# Mutations in a nanobody directed at an Actinomadura RelE/ParE family toxin

The nanobody covered a largely helical surface of a type II toxin-antitoxin system RelE/ParE family toxin from Actinomadura. Small hydrophobic side chains filled the middle of this surface, with aspartates toward one end and arginines toward the other. All structures and binding outcomes described here were computed predictions, and none was measured.

Target sequence: MSFHIEWERLAAQAYDMLDADAQAAIARAVVRLARQGIPDDAEPGEDGRWTLRTGAHIIVFTESDLDLYLIAIEPA

Starting nanobody: QVQLQESGGGLVQPGGSLRLSCAASGSTDGIFISGWYRQPPGKQREWVATITDDGTIRYADSVKGRFAISRDNAKNTVYLQMNDLKPEDTAVYYCNAITDEEVSWGQGTQVTVSS

Here is the predicted structure of the unmutated complex.
Amino acid sequence: MSFHIEWERLAAQAYDMLDADAQAAIARAVVRLARQGIPDDAEPGEDGRWTLRTGAHIIVFTESDLDLYLIAIEPA
Amino acid sequence: QVQLQESGGGLVQPGGSLRLSCAASGSTDGIFISGWYRQPPGKQREWVATITDDGTIRYADSVKGRFAISRDNAKNTVYLQMNDLKPEDTAVYYCNAITDEEVSWGQGTQVTVSS
């Protein structure tokens, strides 16, 4: 069963500003999230948030059932 | 492994149209995201459009309303229809394919928009 990925506006805007190699790396990490859910190397945070390091960036996301909401992409 | 080959580039006048193709071979069943990127002369490669396996499509603001990405799964081919082309669209266009294991890139096809 796959997870549904929803890109919130801030995350989508941050993604659009990345260079192509960073974009591809983030996109691959998102595919892993969609197929496998929250990976063992994701870090829990406050307010139900998770962070996942992908190269020089961090994906901030939340989950509800089989939905993952990408909130932000930040420098690591 | 996935191999990608772009085609359809060329020289076109401003306002013209081109259709790029990205043919995928190899382990194509594992592709979850396909995308188009471009590298203008003297600049970094930049994102243009993506299509996911669930059919979700996104575009860079600079091409919205002029470019259309589509996919033919029977042919393992992703297309980029480019309309109302402008000189600033001049670039080498690359497609990529993203699986959970790797990112694969094509070799690129040149698009030149000039009078």

Residues are numbered sequentially along each chain, not by an antibody scheme. In the starting model, the nanobody's CDR1 lay over the target's Ala27, Val31 and Arg35, while CDR3 ran past Ala24 and Arg28. The framework covered the target's Ala20 and Gln23, and CDR2 reached its Asp16. Each round mutated one nanobody residue in the parent sequence, meaning the best design up to that point, and compared the variant with that parent.

## Round 1: Val103Pro

Val103, in CDR3, rested against the target's Ala24 and Arg28. The proline variant ranked worse and was dropped. It could not be placed reliably on the target, possibly because proline restricts the backbone and removes an amide hydrogen at the end of the loop.

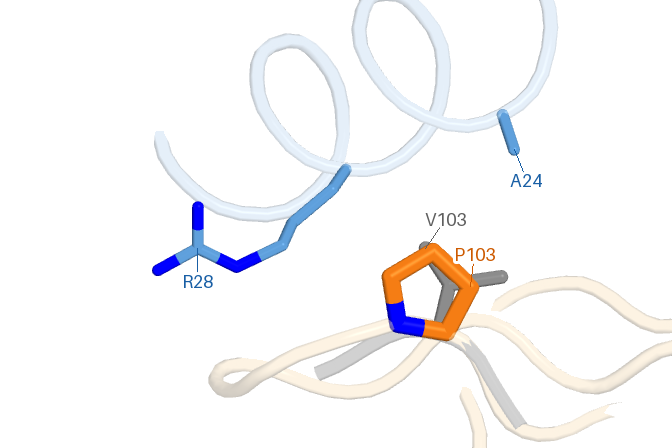
Val103Pro laid onto the parent's pose, with the old side chain in gray, the new one in orange and the target's Ala24 and Arg28 in blue. Throughout, dashed lines are the polar contacts of just the one model drawn; the text counts only contacts that most of the models share.

## Round 2: Glu101Asn

Glu101, also in CDR3, made a backbone hydrogen bond to the target's Arg28. Predicted affinity was lower with asparagine, so glutamate stayed. The variant's binding mode was uncertain. Asparagine has the same backbone atoms, so the lost negative charge near the target's arginines may have mattered more than that bond.

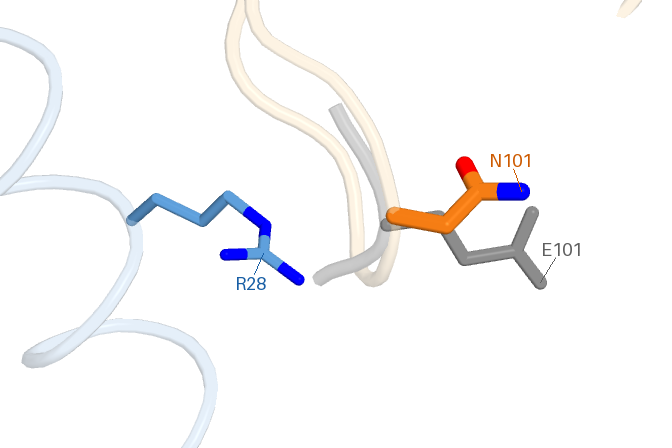
Glu101Asn laid onto the parent's pose, beside the target's Arg28.

## Round 3: Asp100Glu

Asp100 of CDR3 formed a backbone hydrogen bond with the target's Arg28 and leaned against Arg35. Glutamate ranked far better, and this variant became the parent sequence.

Glu100 kept both interactions and added a salt bridge to the target's Arg35, a hydrogen bond to Gln36 and contact with Arg32. Since the charge was unchanged, the likely benefit was reach: one more methylene could carry the carboxylate to these polar partners.

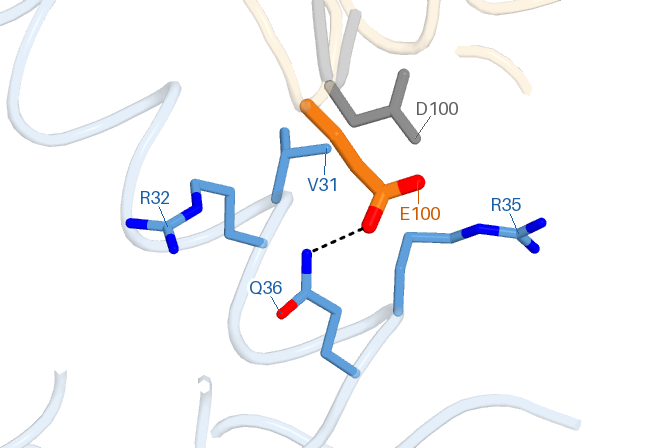
Asp100Glu with the target's Val31, Arg32, Arg35 and Gln36.

## Round 4: Glu101Ala

Alanine shortened Glu101, whose backbone bonded to the target's Arg28. The variant ranked far lower and was discarded. No dependable complex emerged, which again suggested a role for the acidic side chain, although the parent's contacts did not show one.

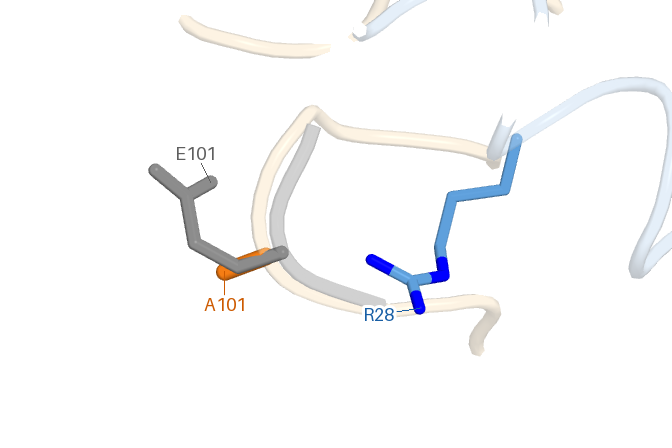
Glu101Ala laid onto the parent's pose, near the target's Arg28.

## Round 5: Val103Thr

Threonine replaced the valine lying against the target's Ala24 and Arg28. Predicted affinity was much lower, and valine was retained. The pose was poorly defined. Threonine resembles valine in shape but exchanges a methyl for a hydroxyl, which may be costly against alanine and the nonpolar stem of arginine.

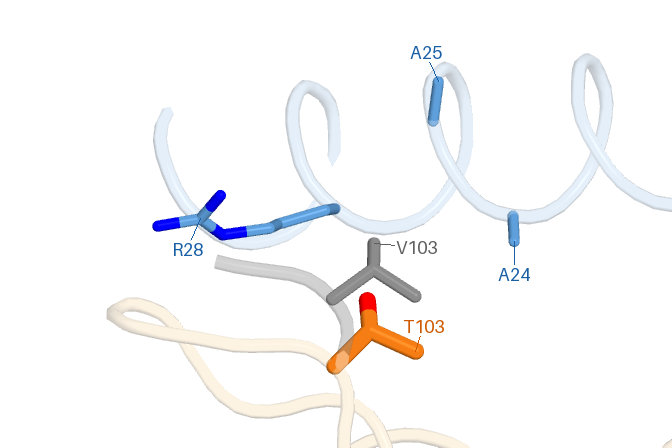
Val103Thr with the target's Ala24, Ala25 and Arg28.

## Round 6: Thr99Asp

Thr99, in CDR3, only grazed the target's Arg28 and Val31. With aspartate the design ranked worse, leaving the parent unchanged. Asp99 was equally peripheral, but the nanobody shifted. Direct contacts did not explain the result; another acid just before three consecutive glutamates may have disturbed the loop.

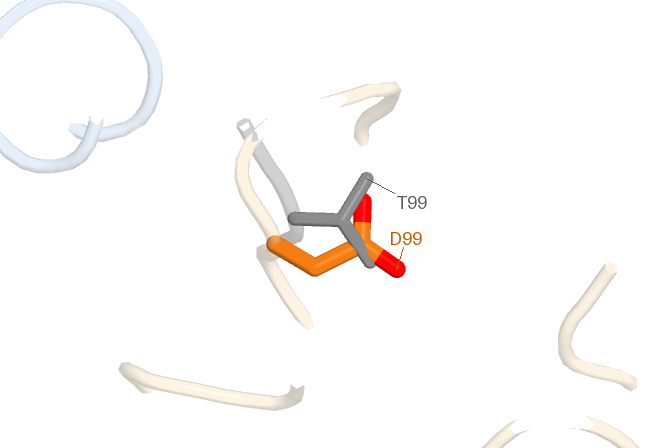
Thr99Asp, with no target residue close enough to be drawn.

## Round 7: Glu101Leu

Leucine put a hydrophobic side chain on Glu101, a backbone partner of the target's Arg28. This ranked far worse and was not kept, and its placement was unreliable. Polar, small and bulky replacements had now all lowered predicted affinity, with loss of charge as a shared feature.

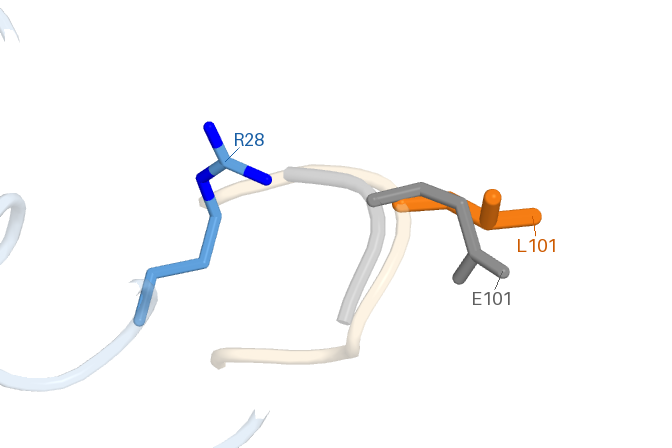
Glu101Leu laid onto the parent's pose, next to the target's Arg28.

## Round 8: Glu100Gly

Glu100 engaged the target's Arg28, Arg32, Arg35 and Gln36. Glycine gave a much lower predicted affinity, so Glu100 remained. The modelled complex was indeterminate. Glycine can make neither the salt bridge nor the side-chain hydrogen bond, and it may also have loosened CDR3.

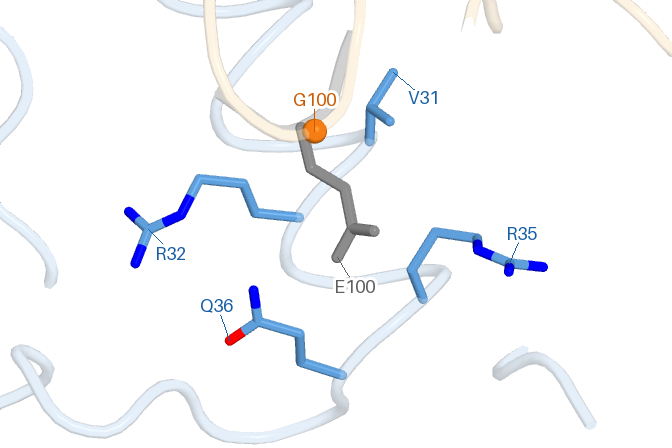
Glu100Gly laid onto the parent's pose, with the target's Val31, Arg32, Arg35 and Gln36.

## Round 9: Glu102Trp

Glu102 of CDR3 had only marginal contact with the target's Arg28. The tryptophan variant ranked far lower and was set aside. It had no well-defined pose, and so slight an original contact offered little explanation.

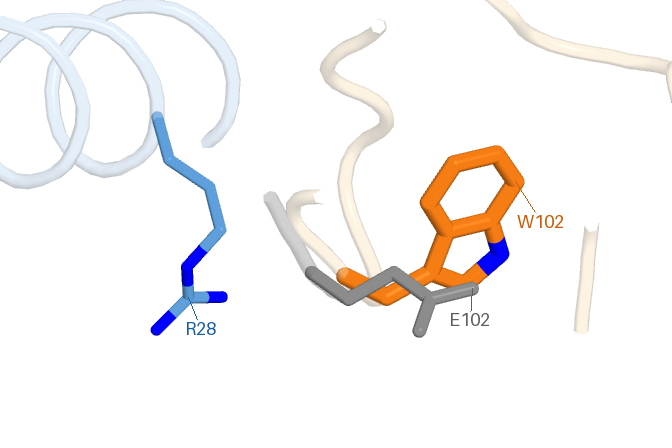
Glu102Trp laid onto the parent's pose, beside the target's Arg28.

## Round 10: Thr52Phe

Thr52, in CDR2, had no persistent contact with the target. Predicted affinity was higher with phenylalanine, which was carried forward alongside Glu100.

Phe52 settled against the target's Trp7, on a strand, and Tyr15, on a helix. Elsewhere, the nanobody's Ile33 gained contact with the target's Val30, Trp47 met Tyr15, and Tyr37 formed a hydrogen bond to Gln23. The ring probably covered an aromatic patch that threonine was too short to reach, seating its neighbors more closely as well.

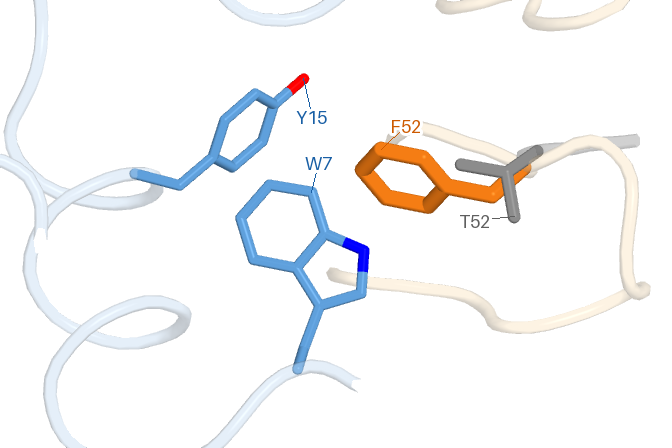
Thr52Phe with the target's Trp7 and Tyr15, the earlier nanobody laid onto the new pose.

## Round 11: Asn96Gly

Asn96, at the base of CDR3, made no lasting contact with the target. Glycine ranked far worse and was not adopted. The variant's position was uncertain, and interface contacts could not account for this. Asparagine may have supported the loop from within the nanobody.

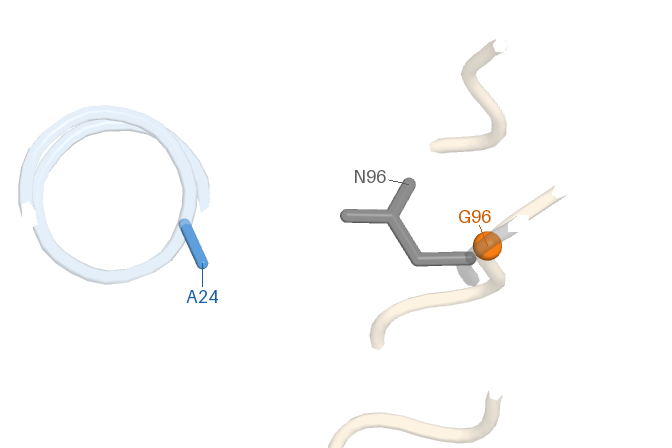
Asn96Gly near the target's Ala24.

## Round 12: Glu102Trp

Tryptophan was tried again, now in the parent carrying Phe52, where Glu102 still only brushed the target's Arg28. Predicted affinity was much lower, and glutamate stayed. This time a pose was obtained, but Trp102 merely skimmed Arg28, so a charge was surrendered without appreciable new packing.

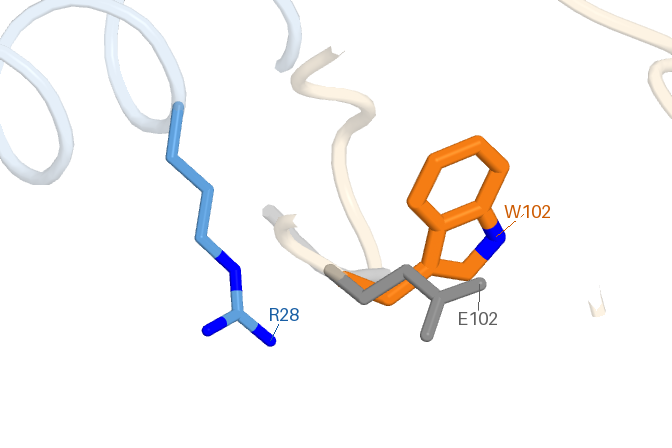
Glu102Trp with the target's Arg28.

## Round 13: Arg58Tyr

Arg58 of CDR2 formed a salt bridge with the target's Asp16 and touched Ala12. The tyrosine variant ranked far lower and was dropped. No trustworthy pose was found. Tyrosine cannot pair with aspartate by charge, which plausibly removed an anchor at this end of the interface.

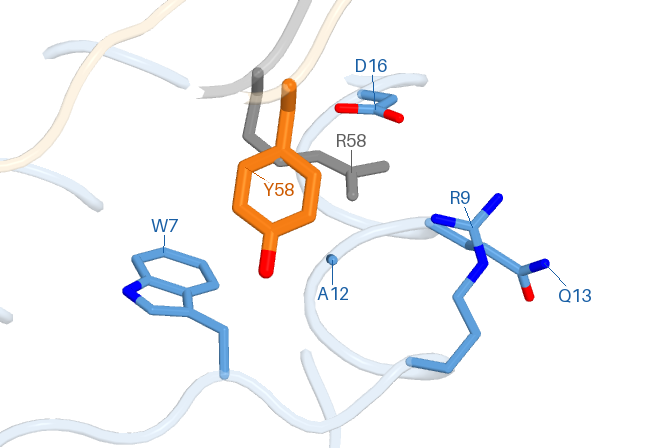
Arg58Tyr with the target's Trp7, Arg9, Ala12, Gln13 and Asp16.

## Round 14: Arg58Lys

Lysine preserved the positive charge of Arg58, the partner of the target's Asp16 and Ala12. It ranked far worse, and arginine was retained.

Lys58 kept the salt bridge, hydrogen-bonded to the backbone of the target's Ala12 and touched Tyr15. However, the nanobody's Thr50 and Phe52 lost their packing with Tyr15, and Tyr37 lost its bond to Gln23. Charge alone therefore seemed insufficient. Arginine's broad guanidinium group may have reached Asp16 in a geometry that left the neighboring contacts intact.

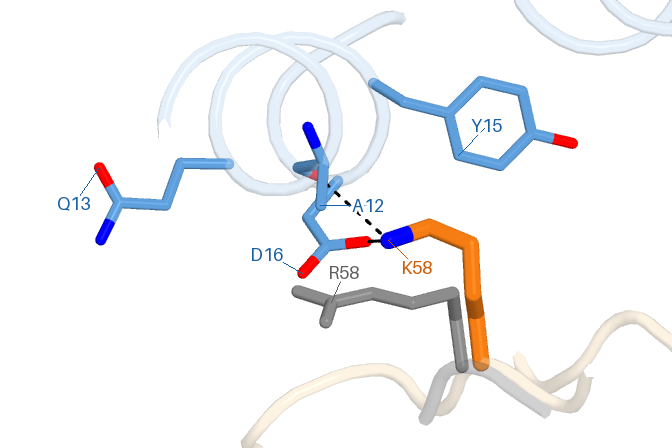
Arg58Lys with the target's Ala12, Gln13, Tyr15 and Asp16.

## Round 15: Glu102Gly

Glycine removed the side chain of Glu102, which lay at the fringe of the target's Arg28. Predicted affinity was far lower, and the parent stood. The nanobody adopted a different pose, with Gly102 loosely approaching the target's Tyr15, Gln23, Ala24 and Ala27. As both large and small replacements ranked lower, glutamate may have contributed through charge or loop conformation.

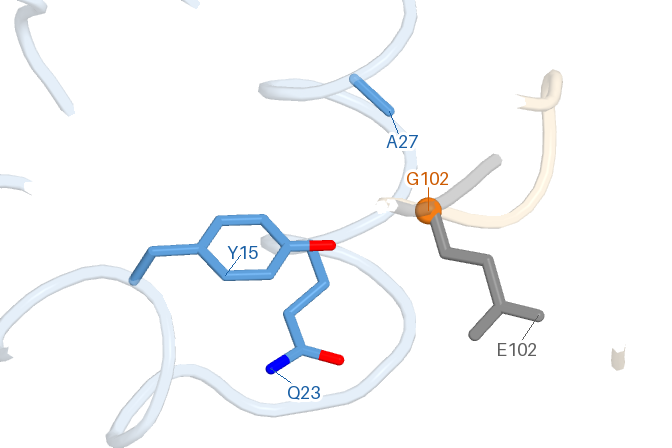
Glu102Gly with the target's Tyr15, Gln23 and Ala27, the parent laid onto the new pose.

## Round 16: Ile33Trp

Ile33, in CDR1, sat on the target's Ala27, Val30 and Val31. Tryptophan ranked much lower and was not carried forward.

Trp33 kept those contacts and reached the target's Trp7, but the nanobody's Trp47 and Thr50 lost their packing with Tyr15, and Thr50 its hydrogen bond. The larger ring probably propped the surfaces apart, costing more than its extra contact supplied.

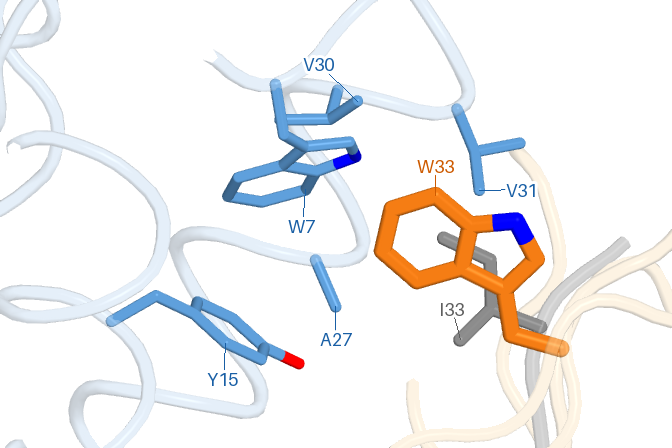
Ile33Trp with the target's Trp7, Tyr15, Ala27, Val30 and Val31.

## Round 17: Phe32Val

Phe32 of CDR1 lay against the target's Val31 and Arg35. With valine, predicted affinity was much lower, so phenylalanine stayed.

Val32 touched only the target's Val31, and the pose shifted. The nanobody's Ile33 lost contact with the target's Val30 and Val31, as did Trp47 with Tyr15. The aromatic ring may have helped to position CDR1 as a whole.

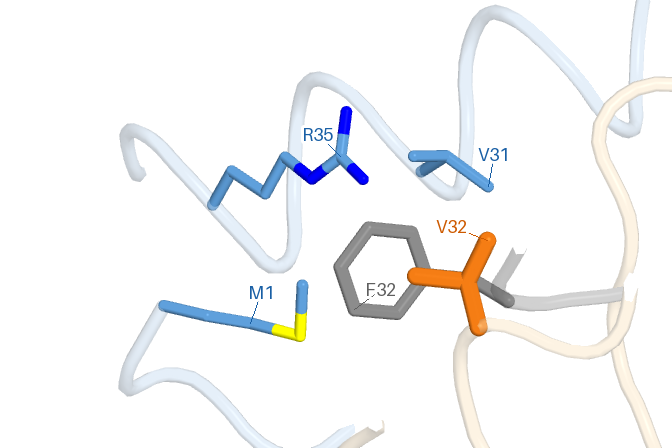
Phe32Val with the target's Met1, Val31 and Arg35.

## Round 18: Thr56Phe

Thr56, in CDR2, had no stable contact with the target. The phenylalanine variant ranked far better and became the parent sequence.

Phe56 lay against the target's Trp7, and the nanobody's Arg58 gained contact with Tyr15. Glu100 lost its close packing with the target's Arg35 but kept the salt bridge. The new ring likely extended the aromatic cluster around Phe52, burying more of Trp7 from a position with room for it.

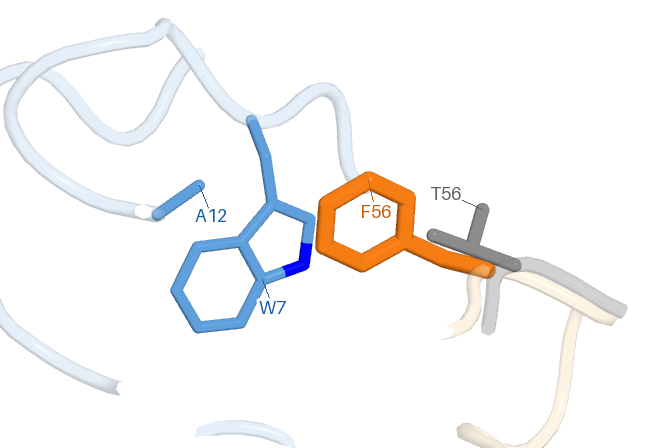
Thr56Phe with the target's Trp7 and Ala12.

## Round 19: Thr50Ser

Thr50 of CDR2 both touched and hydrogen-bonded to the target's Tyr15. Serine ranked far worse and was discarded, and its pose was unresolved. Serine retains the hydroxyl, so threonine's methyl probably mattered, either by filling space or by orienting the hydrogen bond.

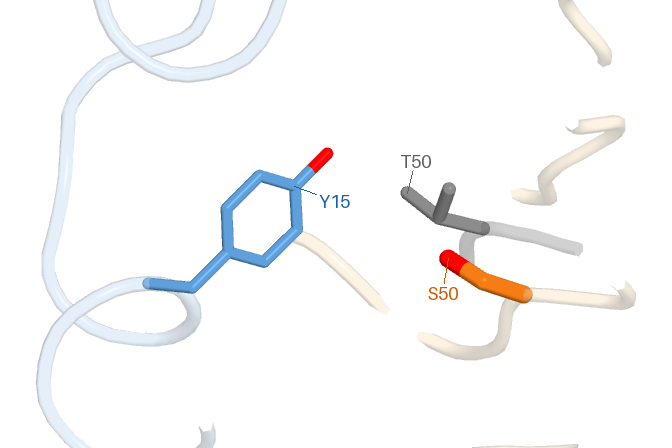
Thr50Ser with the target's Tyr15.

## The resulting design

The best design carried Thr52Phe + Thr56Phe + Asp100Glu. It ranked far better than the starting nanobody, and its interface was predicted with confidence.

Final sequence: QVQLQESGGGLVQPGGSLRLSCAASGSTDGIFISGWYRQPPGKQREWVATIFDDGFIRYADSVKGRFAISRDNAKNTVYLQMNDLKPEDTAVYYCNAITEEEVSWGQGTQVTVSS

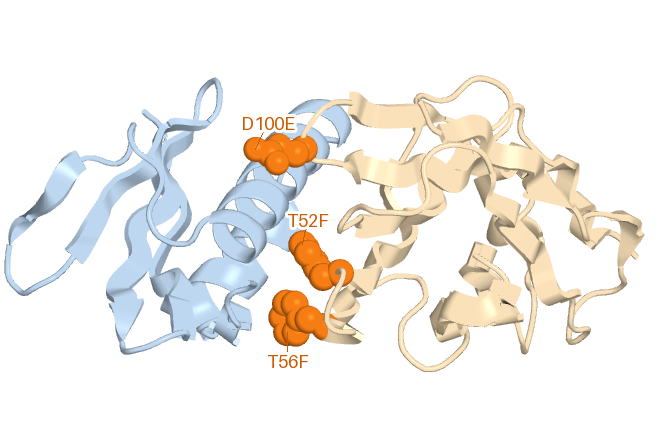
The whole final complex, with the target in pale blue, the nanobody in pale orange and side chains that differ from the start as orange spheres.

## What the target wants from a binder

At the target's Trp7 and Tyr15, the predictions favored aromatic rings from CDR2: Phe52 against both and Phe56 against Trp7. Beside them, the nanobody needed threonine at position 50 for Tyr15 and arginine at position 58 for Asp16. Framework residues Tyr37 and Trp47, which were never varied, linked this region to the target's Ala20 and Gln23.

Over the target's Ala24, Ala27, Val30 and Val31, the models favored moderately sized hydrophobic side chains, as supplied by the nanobody's Ile33 and Val103 and the untested Ile31 and Ile98. Phenylalanine was preferred to valine at position 32. Toward the target's Arg28, Arg32, Arg35 and Gln36, they favored glutamates at positions 100 to 102, with Glu100 long enough to reach Arg35 and Gln36.

The predictions argued against neutralizing those glutamates, adding an acid at 99, enlarging Ile33 to tryptophan, or placing glycine or proline at the CDR3 sites where they were tried. Even conservative exchanges such as Arg58Lys, Thr50Ser and Val103Thr sharply lowered predicted affinity. Added bulk was favored only where it reached uncovered aromatic surface while preserving the contacts around the target's Tyr15.